# A nanobody against a bacterial gamma carbonic anhydrase family protein

The target is a gamma carbonic anhydrase family protein from bacteria: MILAPYISSKPELIDPSTIFVAEGAVIRGYVILHPYVNIWFNAVIRGDCDRIEIGPGTNIQDGAVLHTDPEFPLSIGSNVTVGHQATLHGCQVGDECIIGMGACILNGAKIGKNSIIGAHALIPEGREIPPKSLVVGVPGKVVRQLGESDIERIRQNAAHYVEYAQLYKQRTQSSEDTVTASRNIPDNA

The starting nanobody, numbered sequentially along its chain: QVQLQESGGGLVQAGGSLRLSCAASGNISNIFYTGWYRQAPGKEREFVAGILPVGYTNYADSVKGRFTISRDNAKNTVYLQMNSLKPEDTAVYYCAVPLWSPGGIGDFDQYWGQGTQVTVSS

Predicted complex (target, then binder):
């Protein structure tokens, strides 16, 4: 018996020419990707049980897993970094956050904007993290408030990944001619 | 190594417009993100707008719909068009570009311009 209502739904890419999806990534179901979203190698984004929506300029790094349960949609804001092998399940992440590599965020959790979730932190079901929080540990604890310099670092990291994705996109499009290391992406300054 | 020069500031009445320019020179081959920031007297420097070479932009909530950031890659110049100016926009405006840091974690140093004063009278 199939219990996932969106198995046959197709992902929607808004302004697809700006979106990067690396080799090995799997995107299935009710998934909405906004402009400049970049999805890295072997990431799994499976919106078969409920909606997944990923805001503009957000990066989903290598091996990250995004999934949902019925009545627990996953939303991720703009300019968010989702670190390598992070697991986000049926949660809400505000704009301009960093989700540390290997972090695990469970159903109904809400991460306030401009927050950093530390590497391998666990955010339990239904937990609400205030904006501008640095959270570490298992279970996650708020250990300080973030300042404007921290938030600027979050913005710059997301911006860096957008540019990095555009470089990969150009290189992948010319892969037949890139056997030699001397064939670089054209100057974009 | 990198020099940034802001221009276009001045005195303007509320509701008016100004266009700021940030011209980059020197060792600029690795500039990817350029930001505009502002600092009012007695306040911390705050983000205003940012742009990537590919054209992706973002804005502080306080300026969305009024300010437009753009770039001319051939001239290595980034512009900030400021419309519907308010007295609260009065500040020294700076452009900045991040320094590439090996390792990618920790404090980001930035190259900053000298700043240009914008004063909005009521």
């Amino acid at each position: 018996m199939i219990l996932a209502p969106y198995i046959s739904s197709k992902p929607e890419l808004i302004d697809p020419s700006t979106i990067f999806v690396a080799e090995g990534a799997v995107i299935r179901g009710y998934v909405i990707l906004h402009p400049y979203v970049n999805i890295w190698f072997n990431a799994v984004i499976r919106g078969d049980c409920d909606r997944i929506e990923i805001g503009p300029g957000t990066n989903i790094q290598d091996g990250a897993v995004l999934h949902t349960d019925p009545e627990f949609p996953l939303s991720i804001g703009s300019n968010v970094t989702v670190g390598h092998q992070a697991t986000l399940h049926g949660c809400q992440v505000g704009d301009e956050c960093i989700i540390g590599m290997g972090a695990c965020i469970l159903n109904g959790a809400k991460i306030g904007k401009n927050s950093i979730i530390g590497a391998h932190a666990l955010i339990p079901e239904g937990r609400e993290i205030p904006p501008k929080s640095l959270v570490v540990g298992v279970p996650g604890k708020v250990v300080r408030q973030l300042g404007e310099s921290d938030i600027e670092r979050i913005r710059q990291n997301a911006a860096h990944y957008v540019e990095y994705a555009q470089l990969y996109k150009q290189r992948t499009q010319s892969s037949e001619d890139t056997v030699t290391a001397s064939r670089n992406i054209p100057d974009n300054a | 190594q990198v020099q940034l020069q802001e221009s276009g500031g001045g005195l303007v009445q509320a509701g008016g417009s100004l266009r700021l320019s940030c011209a980059a020179s020197g060792n600029i081959s690795n500039i990817f993100y350029t930001g505009w920031y502002r600092q009012a007297p007695g306040k911390e420097r705050e983000f205003v707008a940012g742009i990537l070479p590919v054209g992706y932009t973002n804005y502080a909530d306080s300026v969305k719909g009024r300010f437009t950031i753009s770039r001319d890659n051939a001239k290595n110049t980034v512009y900030l068009q400021m419309n519907s100016l308010k007295p609260e926009d009065t500040a020294v405006y700076y452009c900045a570009v991040p320094l590439w840091s090996p390792g990618g974690i920790g404090d980001f140093d930035q190259y900053w311009g000298q700043g240009t004063q914008v004063t909005v009278s009521s």

However plausible they look, the structures and binding effects described here are computed predictions, not measurements.

## N58->D

In the starting design, which is the first reference, the binder's N58 lies in CDR2 and only grazes target residues N79, E96 and R155. With aspartate there, predicted binding is much weaker, and the mutation is dropped. D58 forms a hydrogen bond to N79 but brings a negative charge close to E96. Repulsion between the carboxylates probably outweighs the new bond.

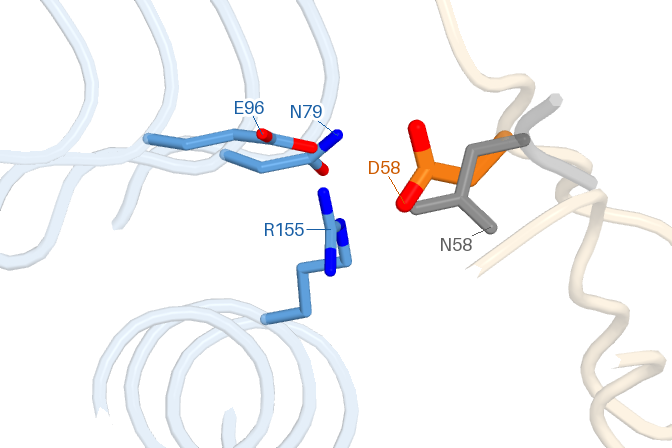
N58->D beside target N79, E96 and R155, with the old side chain gray, the new one orange and the target's residues blue. In every panel, a dashed line is a polar contact in that particular model; a bond that most other predictions lack is treated as absent in the text.

## F32->R

The binder's F32, in CDR1, rests against H160 and E163 on a target helix. The arginine variant is more likely to bind, by the model, and becomes the reference. R32 gives up the H160 contact but still lies against E163 and now forms a salt bridge with it. A positive side chain seems to suit this acidic neighbor better than an aromatic ring does.

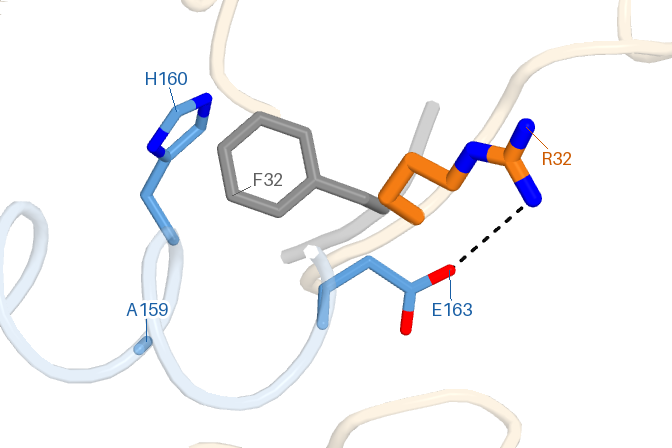
F32->R with target A159, H160 and E163.

## G104->Y

G104, in the binder's CDR3, has no lasting contact with the target. Tyrosine leaves the modelled interaction essentially unchanged, so the reference keeps glycine. Y104 finds no steady partner either, which suggests that the added ring is too far from the target to contribute.

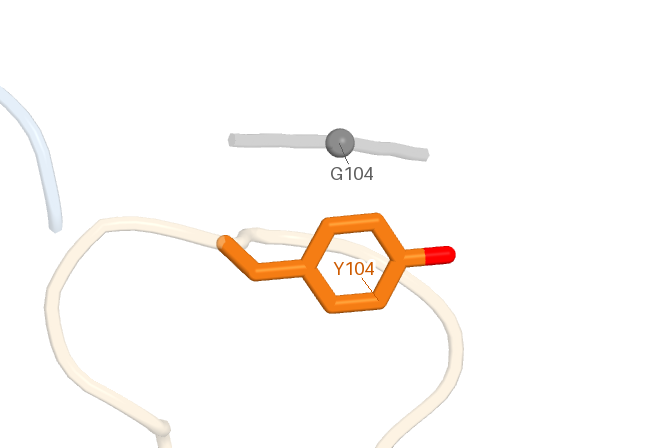
G104->Y, with the old binder laid onto the new pose and no target residue near enough to be drawn.

## N58->R

In the reference carrying R32, the binder's N58 makes hydrogen bonds to target N79 and E96. Arginine makes predicted binding much weaker and is not kept. R58 trades those bonds for packing against R155 and a hydrogen bond to its backbone. Elsewhere, binder V54 gains contact with target Y36, while binder Q110 loses its hydrogen bond to target Q156. With both E96 and R155 nearby, a charge of either sign at position 58 may meet a like charge.

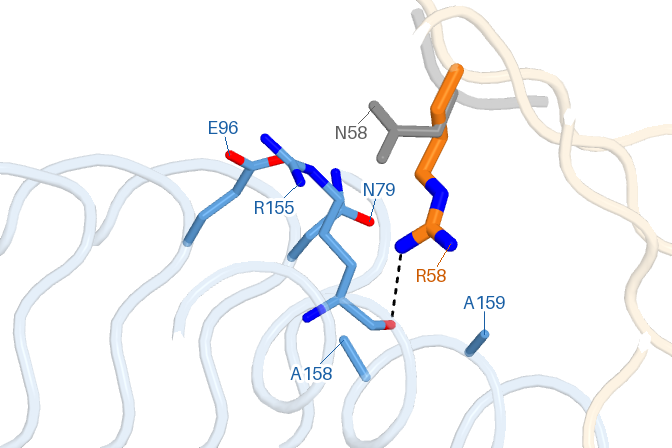
N58->R among target N79, E96, R155, A158 and A159.

## R32->K

The binder's R32 lies against target E163 and forms a salt bridge with it. The lysine variant is about as likely to bind, by the model, and arginine stays. K32 keeps the packing but shows no salt bridge. The earlier gain may therefore depend more on a long, positive side chain near E163 than on one precise ion pair.

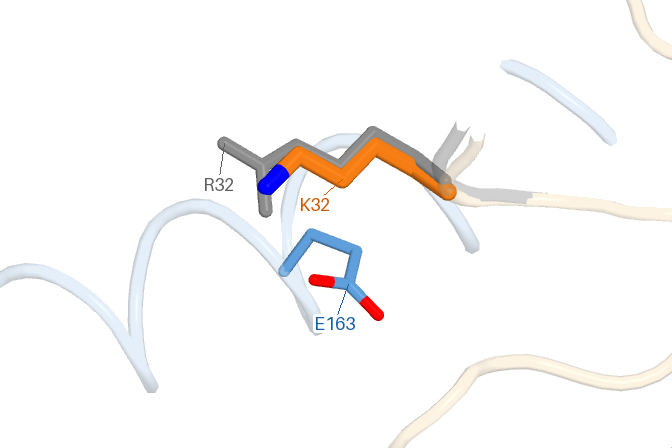
R32->K next to target E163.

## P53->R

P53, in the binder's CDR2, also sits against target E163. With arginine in its place the modelled interaction gets stronger, and this variant becomes the reference. R53 only brushes E163, while I105 in the binder's CDR3 comes to rest on target H160. The direct contacts of R53 do not explain the gain. Longer-range attraction to E163 or a small adjustment of the loops could contribute.

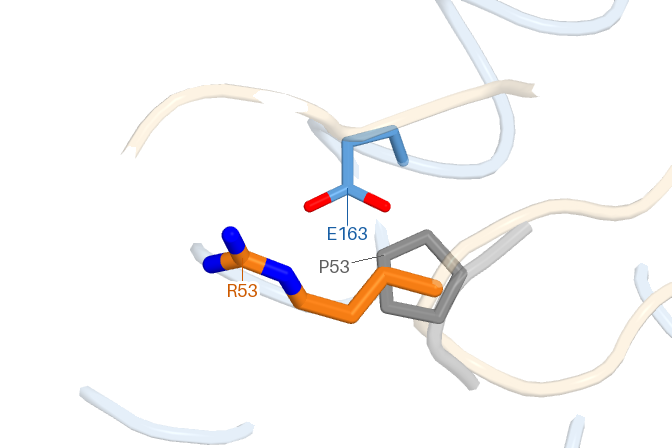
P53->R next to target E163.

## W100->F

The binder's W100, in CDR3, makes a hydrogen bond to target Q156 and covers A159, H160 and E163. Predicted binding is much weaker with phenylalanine, so tryptophan is retained. F100 touches only H160. Its smaller ring spans less of the helix and has no NH to donate, so the loss plausibly involves both shape and hydrogen bonding.

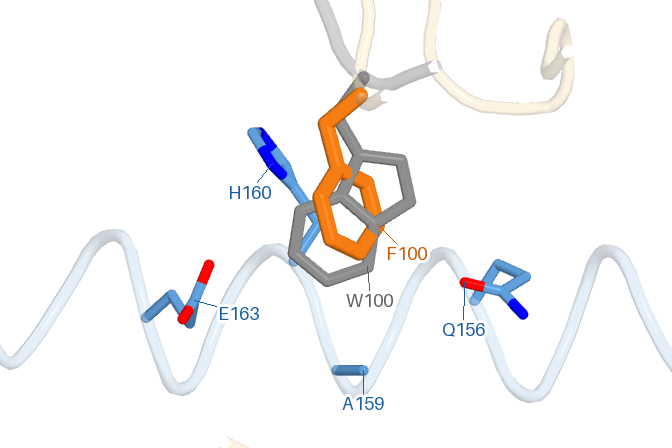
W100->F with target Q156, A159, H160 and E163.

## N58->P

The binder's N58 is still hydrogen-bonded to target N79 and E96. Proline makes little difference to predicted binding, and the reference stands. P58 has only a glancing contact with N79. Elsewhere, binder L52 gains contact with target E163 and binder D107 forms a salt bridge with target R153, while I105 leaves H160. The asparagine's hydrogen bonds appear dispensable, although these other shifts could mask a cost.

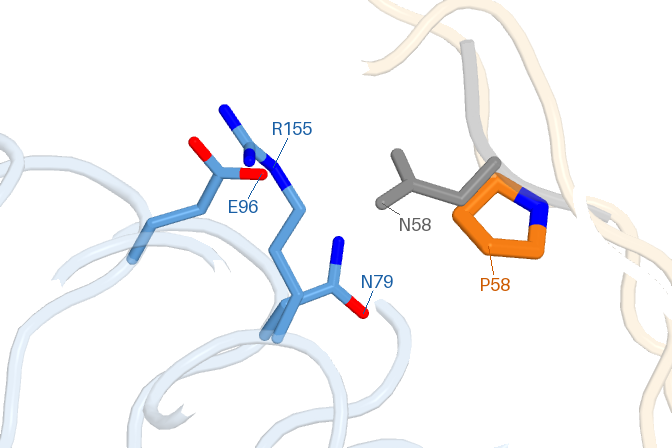
N58->P beside target N79, E96 and R155.

## V54->N

V54, in the binder's CDR2, lies against target Q166, and its backbone makes a hydrogen bond to target Y36. The asparagine variant is far less likely to bind, by the model, and is discarded. It yields no reliable bound structure, so its contacts cannot be described. One tentative reading is that the compact, nonpolar valine helps seat the loop in a way that asparagine cannot.

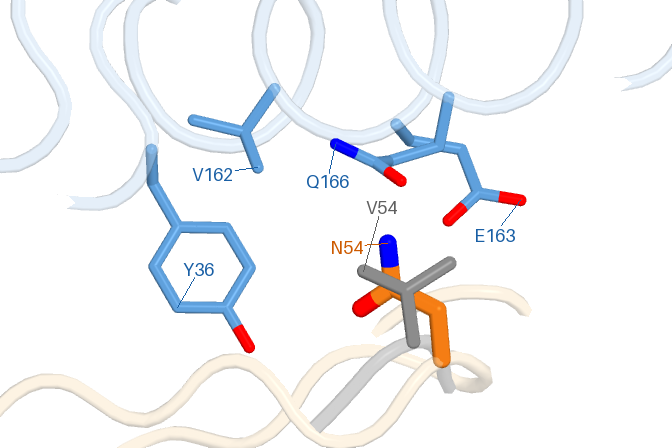
V54->N with target Y36, V162, E163 and Q166.

## N58->L

This mutation replaces the binder amide that bonds to target N79 and E96 with a hydrocarbon side chain of similar size. Predicted binding is stronger, and L58 joins R32 and R53 in the reference. The leucine packs against N79 and R155. Polar residues have nonpolar surface too, such as the methylene chain of arginine, and leucine can probably use it without bringing a charge near E96 or R155. This fits the poor results with aspartate and arginine, and the neutral one with proline, which is uncharged but makes little contact.

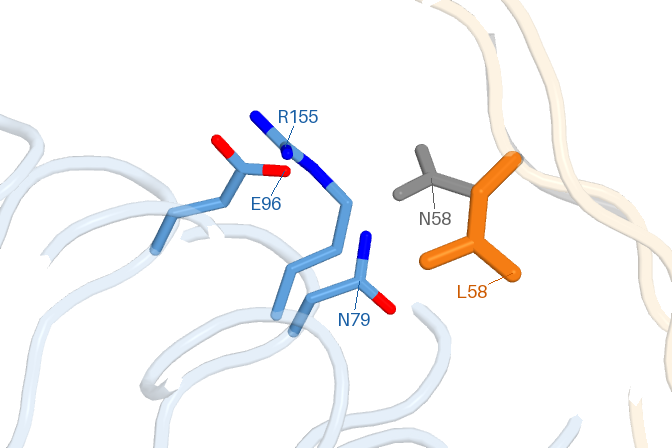
N58->L beside target N79, E96 and R155.

## Y33->N

The binder's Y33, in CDR1, lies over Q156 and A159 on the target helix. The modelled interaction gets much weaker with asparagine, and tyrosine stays. N33 leaves that patch and just brushes E163. Other binder residues lose their packing too: R32 on E163, L58 on R155 and P98 on Q156. The tyrosine ring seems both to cover the helix and to help position the surrounding loops.

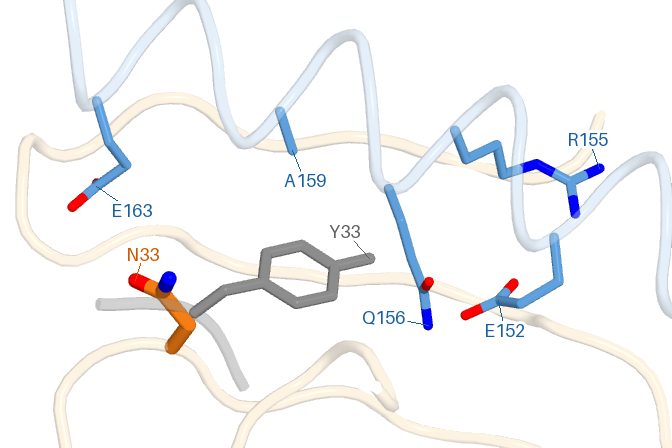
Y33->N with target E152, R155, Q156, A159 and E163.

## Y33->H

Here a smaller, more polar ring replaces the binder tyrosine that covers target Q156 and A159. Predicted binding is again much weaker, and the reference is unchanged. H33 hardly reaches either residue. The binder also loses the packing of L58 on R155 and P98 on Q156, along with the hydrogen bond from W100 to Q156. Aromatic character alone appears insufficient without tyrosine's size and shape.

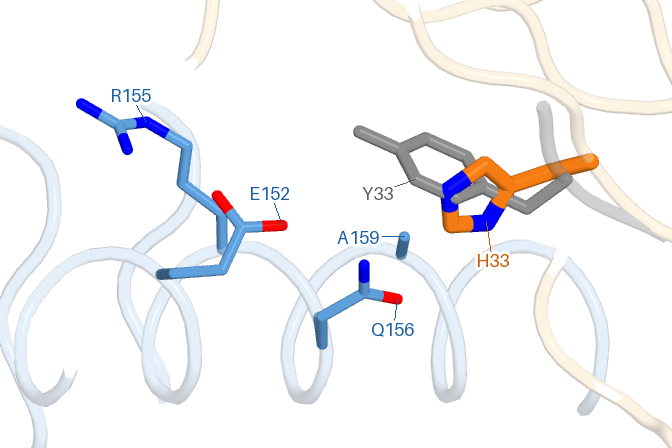
Y33->H with target E152, R155, Q156 and A159.

## W100->N

In the current reference, the binder's W100 bonds to target Q156 and lies against A159 and H160. Asparagine makes the design less likely to bind, by the model, and is not adopted. N100 holds no lasting contact, and binder P98 comes away from Q156. An amide can donate a hydrogen bond, but this one is probably too short to reach. Together with the phenylalanine variant, this suggests that the site favors tryptophan's combination of reach, broad surface and a donor.

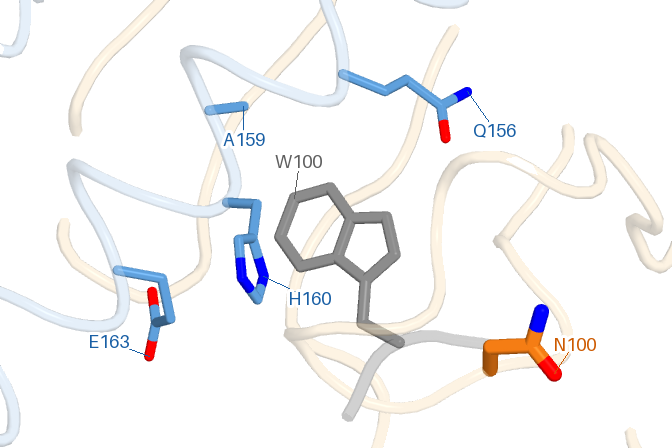
W100->N with target Q156, A159, H160 and E163.

## Y33->R

A long, charged side chain now takes the place of binder Y33 over target Q156 and A159. The modelled interaction gets weaker, so tyrosine remains. R33 itself is well connected: it bonds to the side chain and backbone of Q156, packs against A159, H160 and E163, and forms a salt bridge with E163. However, binder W100 loses its hold on Q156 and A159, and L58 loses R155. Arginine may be competing for the surface that W100 uses. As with asparagine and histidine, replacing tyrosine disturbs the contacts of other residues.

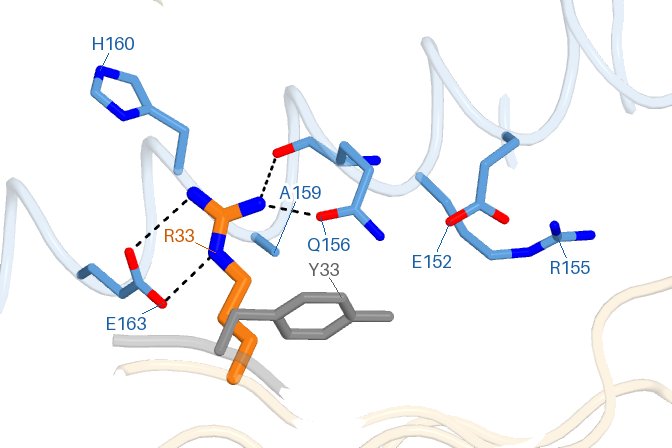
Y33->R with target E152, R155, Q156, A159, H160 and E163.

## L58->I

The binder's L58 packs against target N79 and R155. Predicted binding is about the same with isoleucine, and leucine is kept. I58 touches the same residues, suggesting that nonpolar bulk matters more here than the position of the branch.

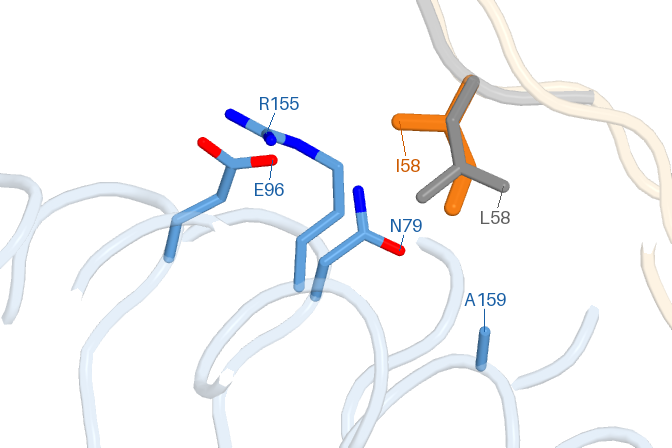
L58->I beside target N79, E96, R155 and A159.

## The resulting design

The best design carries F32->R/P53->R/N58->L. Its predicted binding is much stronger than that of the starting nanobody, and its interface is modelled with confidence. In this structure R32 still rests on target E163, though without the salt bridge seen earlier.

Its sequence is: QVQLQESGGGLVQAGGSLRLSCAASGNISNIRYTGWYRQAPGKEREFVAGILRVGYTLYADSVKGRFTISRDNAKNTVYLQMNSLKPEDTAVYYCAVPLWSPGGIGDFDQYWGQGTQVTVSS

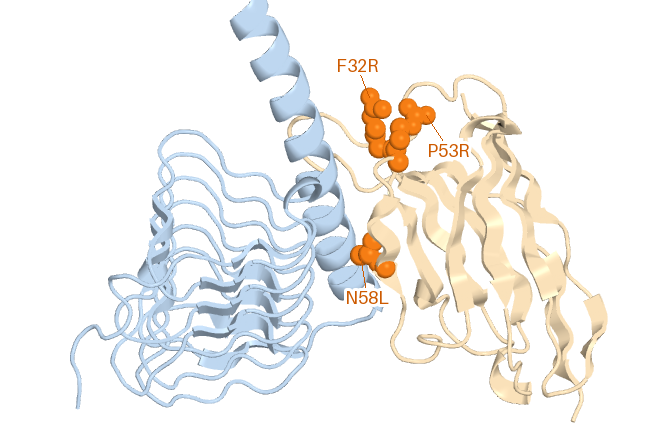
The whole final complex, with the target pale blue, the binder pale orange and the side chains that differ from the start as orange spheres.

## What the target wants from a binder

The predictions favor broad coverage of the target helix from E152 to Q166. At its center, Q156, A159 and H160 are best served by tyrosine at binder position 33 and tryptophan at 100. Binder Y37 and Q110 add hydrogen bonds to Q156, while F47, L52, P98, I105 and F108 pack along the helix. On the adjoining target loops, binder Y56 lies against Y36, P56, G57 and N79, and binder D61 pairs with K113. These supporting positions were not varied, so their roles rest on the modelled structure alone.

Near target E163, the predictions favor arginine or lysine at binder position 32 and arginine at 53. They prefer valine to asparagine at 54, and leucine or isoleucine at 58, against target N79 and R155. Added bulk at 104 brings no predicted benefit. The changes to avoid are a charge of either sign at 58, smaller side chains at 33 or 100, and mutations that gain contacts for one residue at the expense of its neighbors.